The target was the long-chain acyl-CoA thioesterase FadM.

Target sequence: MTEETALFEIRLKVRDYECDLQGIVNNANYQHYLEHARHEFLRSIGLSFADFHYRGIDFVVTRVEIDYKTPLTSGDSFTVSLNIKKEGVRWLFFQEIRNEKDGKLCVKGKVASVAVVNGRPKNCAEIDDVFNKILAERGSADSHS

Starting minibinder sequence: SLSAEEWVRRMAEQAIQYAEELAEYAKRIIENRGLDGLPVEVFVYVRDDDDNNIREYDRPIEVEVA

This is the structural model for those sequences.
């Protein structure tokens, strides 16, 4: 288990329409929170997937592992954190959803994605270089504190 | 309030549907790009704070291009 500071984090708040009649967040919304955080991360580091798509490069989810631990309820504020790690040709996203009120881990996710270049899953320098740069910047910041 | 067991059951049921939606999305990408045999796998767990399994649901879904 890694102890590393999250590479990226967003803060969200449960909306009433995301909940059932008892005020518990519906399952699909946890996966939407995780996906939204990945999208915001990629946007924050300047990856243009529209540009990549025109060049025959797509970034495709191939595996999702979801650990449900404690529910979020109506009105809760929570964070979605994200770390990444390269494993073979895949980039792994490790994500946690934590309730702000008590810091409790609600959901843990592991998502594997791969670049598909001209129809083939393979390493993609354009993506790898950006992700590796971000990881190197995090490592440098951690060593300065 | 919703019991932990009922919450787990509801989460697992909806995760299967989400896995099917994700597989369908991946199938469209595969078909548009000519990829063969790229699987989409979804695994659902319910575990305590120490990651001990309370209940495990495991539903791999593979996307095949005809």
């Amino acid at each position: 288990m890694t102890e590393e500071t999250a590479l990226f984090e967003i803060r969200l708040k449960v909306r009433d329409y995301e909940c059932d009649l008892q005020g518990i967040v519906n399952n699909a919304n946890y996966q939407h929170y995780l996906e939204h955080a990945r999208h915001e991360f990629l946007r924050s580091i300047g990856l243009s997937f529209a540009d990549f798509h025109y060049r025959g490069i797509d970034f495709v989810v191939t595996r999702v592992e979801i650990d449900y631990k404690t529910p979020l309820t109506s009105g809760d504020s929570f964070t979605v954190s994200l770390n990444i790690k390269k494993e073979g040709v895949r980039w792994l996203f490790f994500q946690e959803i934590r309730n702000e009120k008590d810091g409790k881990l609600c959901v843990k996710g592991k998502v594997a994605s791969v670049a598909v270049v001209n129809g083939r899953p393979k390493n993609c320098a354009e993506i790898d270089d950006v992700f590796n740069k971000i990881l190197a910047e995090r490592g440098s910041a951690d060593s300065h504190s | 309030s919703l019991s932990a067991e009922e919450w787990v059951r509801r989460m697992a049921e909806q995760a299967i549907q989400y896995a099917e939606e994700l597989a369908e999305y991946a199938k469209r990408i595969i078909e548009n790009r000519g990829l063969d045999g790229l699987p989409v796998e979804v695994f659902v767990y319910v575990r305590d704070d120490d990651d001990n399994n309370i209940r495990e649901y495991d539903r791999p879904i593979e996307v095949e291009v005809a």

All structures and binding outcomes were computed from models of the complex, and none was measured.

Trial 1 made the substitutions L2I, Y18L, R33N and Y45R in the starting binder, the first template. The variant was predicted to bind FadM less well than the template. The changes spanned a loop, the helix and the strand, but neither design could be placed reliably on the target, so no contacts explained the loss.

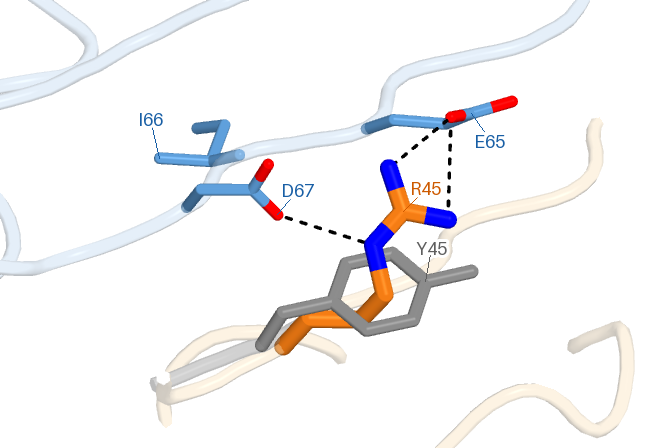
Binder Y45R beside target E65, I66 and D67, with the old side chain in gray, the new one in orange and target residues in blue. Here and below, any dashes link polar atoms that lie close in one sampled model; the discussion ignores those that don't recur across predictions.

Trial 2 introduced E21K and R33H into the helix. With both in place, predicted binding stayed about level, and the template was retained. Reversing one charge and largely removing another left the binder's position uncertain.

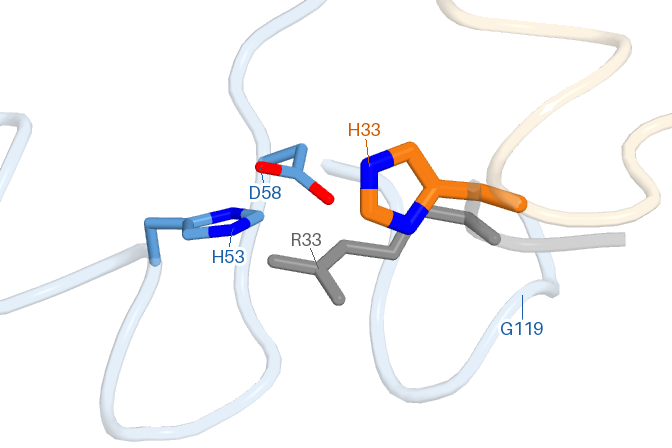
Binder R33H with target H53, D58 and G119.

Trial 3 paired Y18L in the helix with Y45R in the strand. Modelled binding was worse than the template's. Replacing these two tyrosines was thus unfavorable even without the other changes of trial 1, though no dependable contacts showed why.

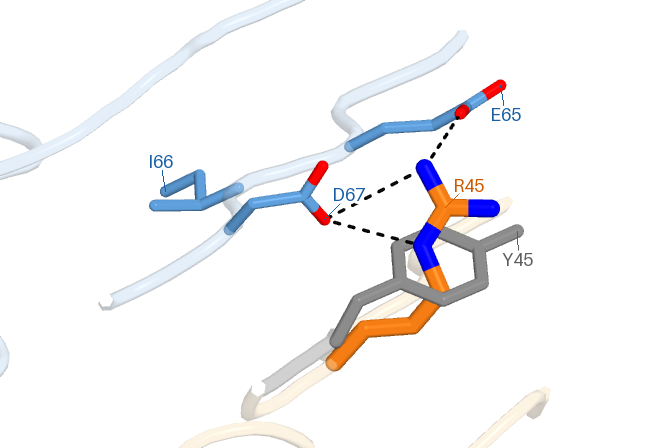
Binder Y45R with target E65, I66 and D67.

Trial 4 combined L35M in a loop with P39L, F43V and Y45R in the strand. The variant was a better predicted binder and became the template. The binder now had a defined position, its strand paired with a target strand through backbone hydrogen bonds from V43 to target V64 and I66, and from R45 to target I66 and Y68. R45 also formed salt bridges with target E65 and D67, despite the target's positive R63 nearby.

Binder M35 rested against target V116, G119 and P121, while L39 only grazed target T62. Removing a proline may have helped the strand pair, but the four contributions could not be separated here.

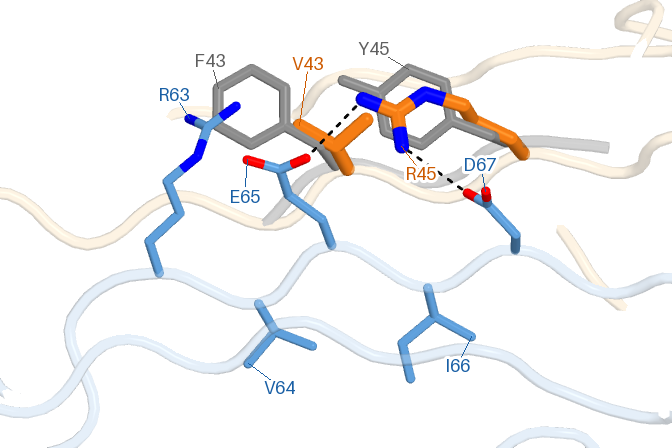
Binder Y45R and F43V with target R63 through D67.

Trial 5 made R45E and R47K in the strand. With these in place, predicted binding fell and the placement became uncertain. Both arginines had formed salt bridges with target D67. Lysine preserved the charge, so repulsion between the new glutamate and target E65 and D67 seemed the likelier cause, although it was not tested alone.

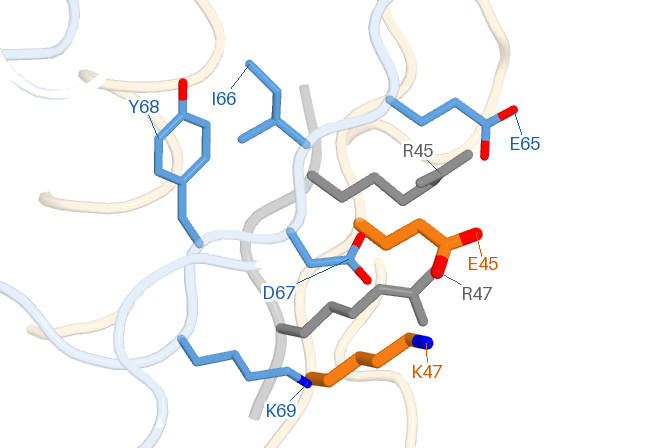
Binder R45E and R47K with target E65 through K69.

Trial 6 joined M11V in the helix to V42G in the strand. Computed binding was weaker than the template's, with no reliable docking. M11 had lain against target N27, Y30 and Y68, whereas V42 had only brushed target V64. Valine may have lacked methionine's reach, or glycine may have loosened the strand.

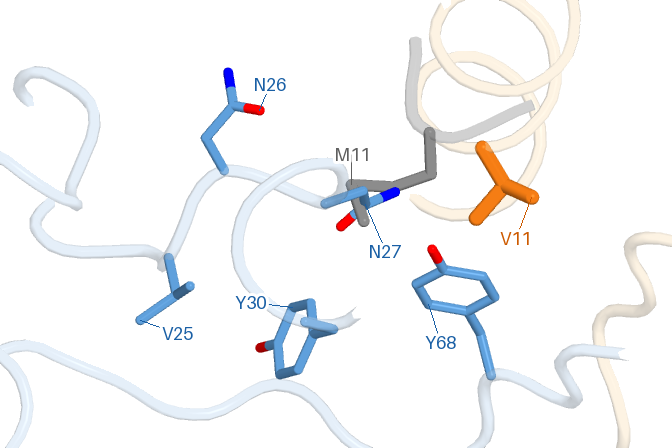
Binder M11V with target N27, Y30 and Y68.

Trial 7 made A26V in the helix. The variant was a poorer predicted binder than the template. A26 had made only marginal contact with target V60, yet the valine variant had no settled position. A larger, branched side chain may have crowded the site or suited the helix less well.

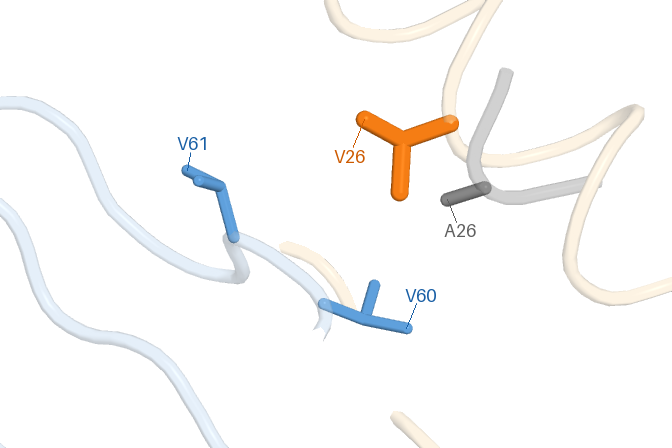
Binder A26V with target V60 and V61.

Trial 8 changed two loop residues through L2H and D51R. With both present, modelled binding dropped and the complex became ill defined. L2 had scarcely met target Q22, but D51 had formed a salt bridge with target K69. Turning that attraction into repulsion was a plausible cause.

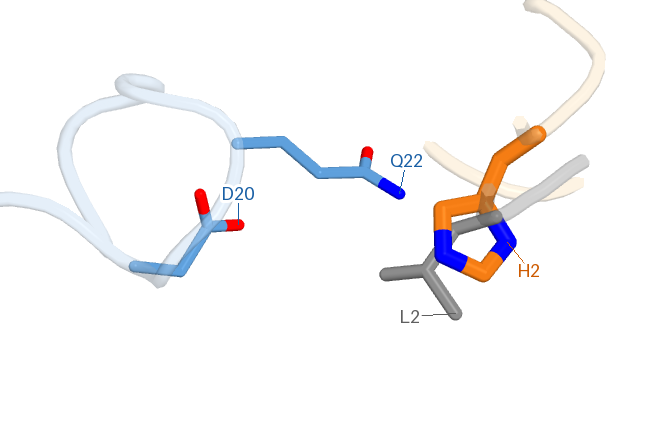
Binder L2H with target D20 and Q22.

Trial 9 tested Y18N in the helix. Predicted binding was worse than the template's. The tyrosine had packed against target Q31, and without it the binder was no longer reliably placed. Asparagine probably offered too little surface, and it also tends to favor helices less.

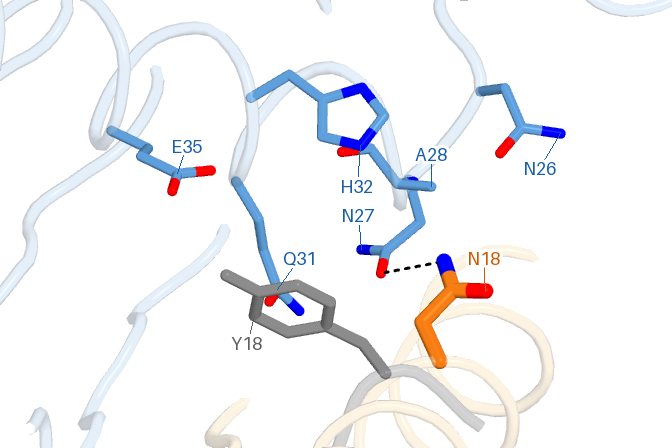
Binder Y18N with target N27, A28, Q31 and H32.

Trial 10 combined Y18D, L39D, R45W and D51E. The variant was expected to bind less well than the template, and its docking was unresolved. Tryptophan could not replace R45's salt bridges to target E65 and D67, while the aspartates put charges where larger, neutral residues had met target Q31 and T62. Any of these, or the longer acid at position 51, could have contributed.

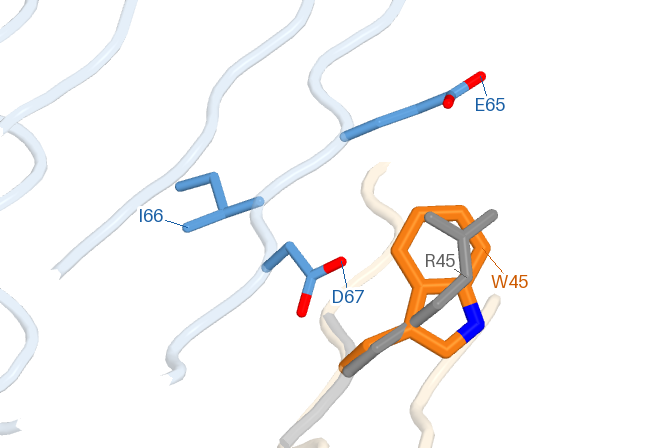
Binder R45W with target E65, I66 and D67.

Trial 11 restored a starting loop residue through M35L. With leucine back, predicted binding fell and the defined placement was lost. This isolated one substitution from trial 4 and showed that M35 mattered in this template. Its flexible, unbranched chain probably fitted against target V116, G119 and P121 better than leucine could.

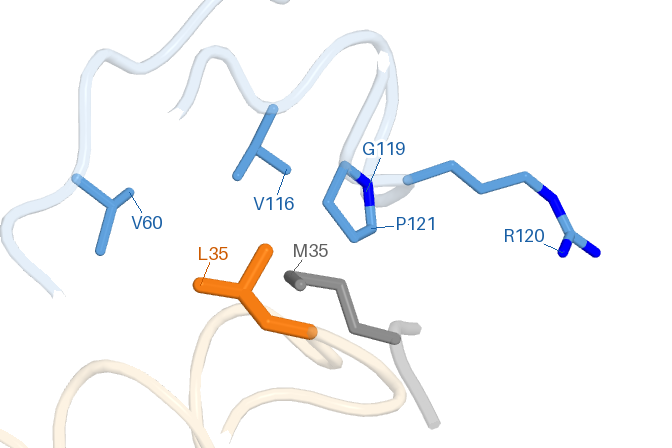
Binder M35L with target V116, G119 and P121.

Trial 12 made Y18H, E41D, R45V and V46F. Computed binding was poorer than the template's, and no trustworthy arrangement emerged. E41D shortened the side chain that had bridged to target R63, and R45V removed the charge facing target E65 and D67. The other two altered residues beside target Q31 and Y68, so no single cause could be assigned.

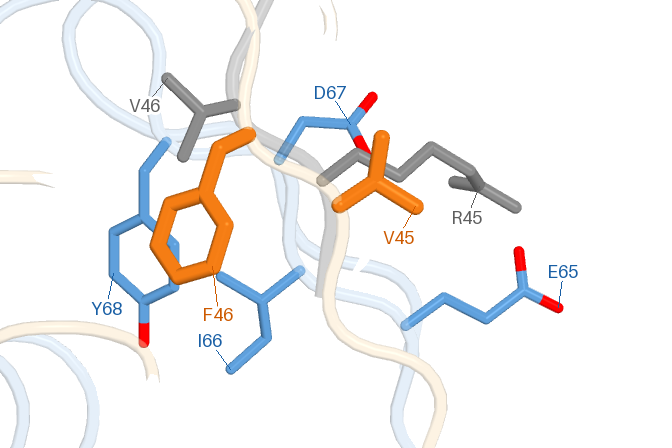
Binder R45V and V46F with target E65 through Y68.

Trial 13 paired R33H in the helix with R47Y in the strand. The variant was predicted to be a far better binder and became the template. R33 had contacted target H53, G56 and G119 and formed a salt bridge with D58. H33 instead hydrogen-bonded to target D58 and the G119 backbone, and packed against V116 and G119.

Binder Y47 gave up a salt bridge to target D67 but lay against both D67 and K69, keeping the backbone pairing with Y68. Close-fitting rings may have suited these sites better than long, charged chains. Neither substitution could take sole credit, and R33H had brought no evident gain alongside E21K in trial 2, before the binder had a defined position.

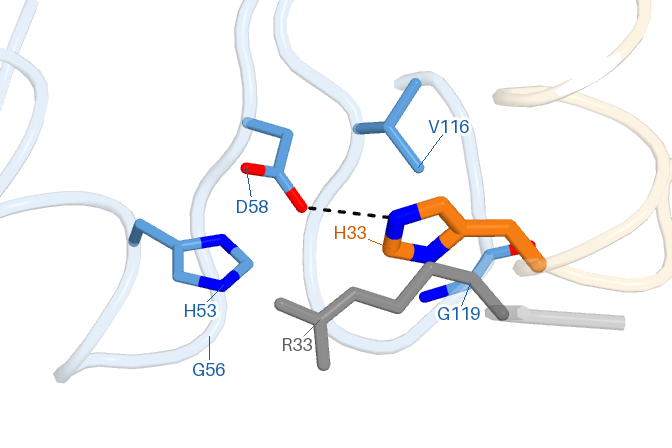
Binder R33H with target H53, G56, D58, V116 and G119.

Trial 14 put V40N and Y47Q into the strand. With these in place, predicted binding fell sharply and the docking became uncertain. Glutamine removed the ring lying against target D67 and K69, while asparagine replaced a valine in light contact with target V61 and T62. Lost packing and a less stable strand were both possible reasons.

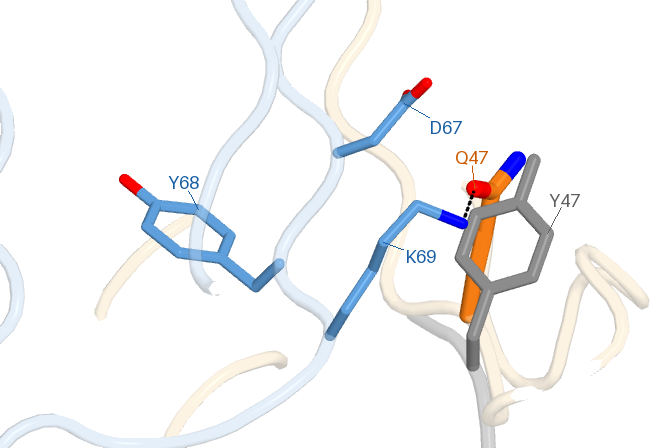
Binder Y47Q with target D67, Y68 and K69.

Trial 15 made I29V in the helix. Modelled binding was better than the template's, and the substitution was carried forward. Isoleucine had packed against target V60 alone, whereas valine also met target D58 and V116. Trimming one carbon may have let the helix settle closer.

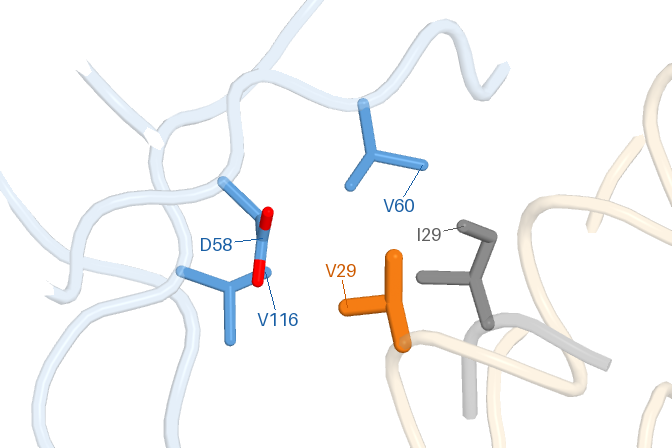
Binder I29V with target D58, V60 and V116.

Trial 16 combined W7I in the helix with V44W in the strand. The variant was a far worse predicted binder than the template. W7 had rested on target Y68 and P71, but I7 held no consistent contact. W44 still met target Y68, and binder R45 no longer sat near the like charge of target R63. Losing W7's broad surface, or shifting the strand with added bulk, may have outweighed that relief.

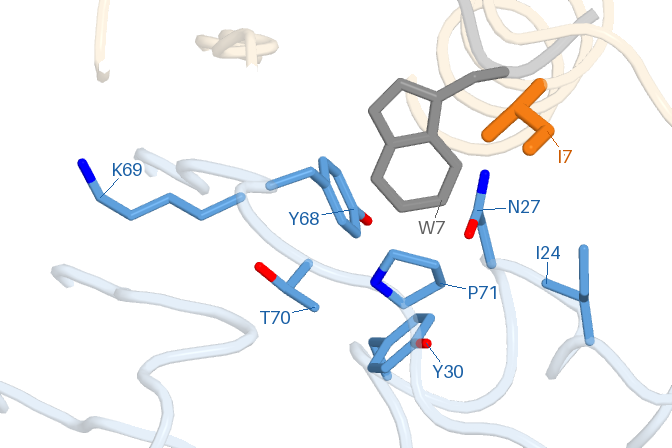
Binder W7I with target Y68, P71 and their neighbors.

Trial 17 made R10E in the helix and V40A in the strand. With both present, computed binding dropped steeply. R10's salt bridge to target D20 gave way to a close pair of negative charges, a likely penalty. A40 still packed against target T62, but binder V29 lost its contacts with target D58 and V116, suggesting a wider shift that either substitution could have caused.

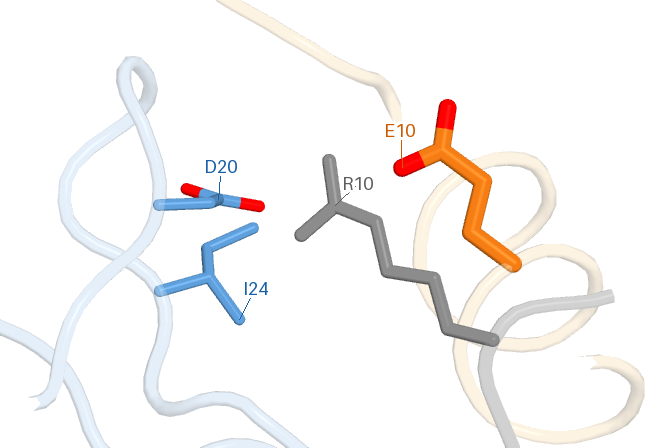
Binder R10E with target D20 and I24.

Trial 18 paired Q14L in the helix with V44I in the strand. Predicted binding was better than the template's, and both were kept. L14 retained glutamine's contacts with target N27 and A28 and added Y68, which I44 touched as valine had. Binder Y18 also gained a hydrogen bond to target Q31 and packing against I66. More nonpolar surface around target Y68 may have seated the helix and strand together more snugly.

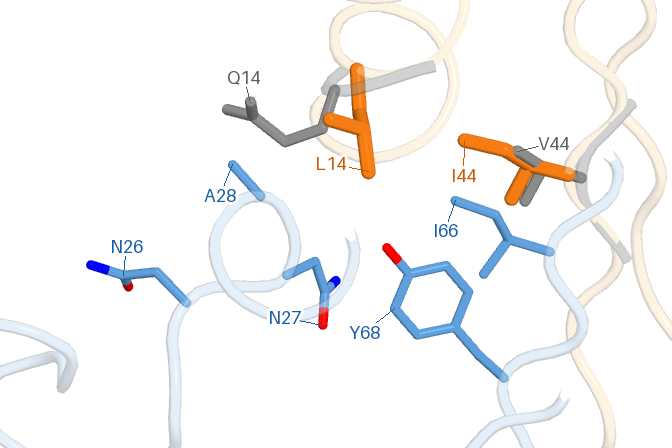
Binder Q14L and V44I with target N27, A28, I66 and Y68.

The design from trial 18 was the best overall, with a confidently modelled interface and far better predicted binding than the start. It carried Q14L, I29V, R33H, L35M, P39L, F43V, V44I, Y45R and R47Y.

Final sequence: SLSAEEWVRRMAELAIQYAEELAEYAKRVIENHGMDGLLVEVVIRVYDDDDNNIREYDRPIEVEVA

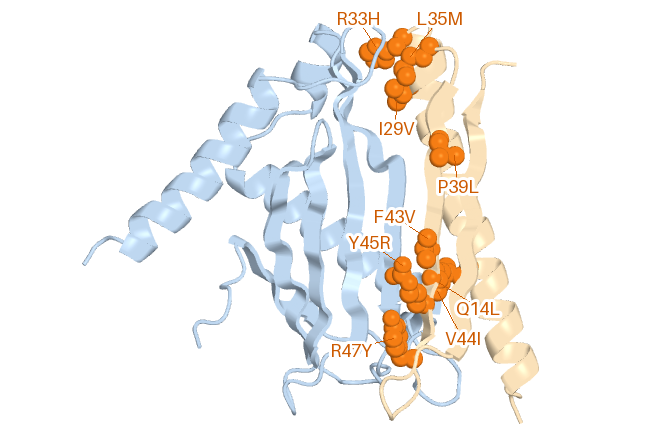
The final complex, with the target in pale blue, the binder in pale orange and side chains that differ from the start as orange spheres.

Overall, the predictions favored a binder strand whose backbone paired with target T62 through Y68 at binder positions 41, 43, 45 and 47. Its side chains complemented the target's charges: E41 faced target R63, R45 faced target E65 and D67, and loop residue D51 faced target K69, with Y47 lying across target D67 and K69. The favored design also set nonpolar M11, L14 and I44 around target Y68, and aromatic Y18 against target Q31. Near target V116 it used compact V29, hydrogen-bonding H33 and flexible M35.

Single substitutions supported Y18, A26, V29 and M35 most directly, so the predictions argued against asparagine at 18, extra bulk at 26 or 29, and leucine at 35. Less certainly, because the changes came in groups, they disfavored acids at 10 or 45, a positive charge at 51, glycine or asparagine in place of the strand valines at 42 and 40, and giving up tryptophan at 7 while adding it at 44.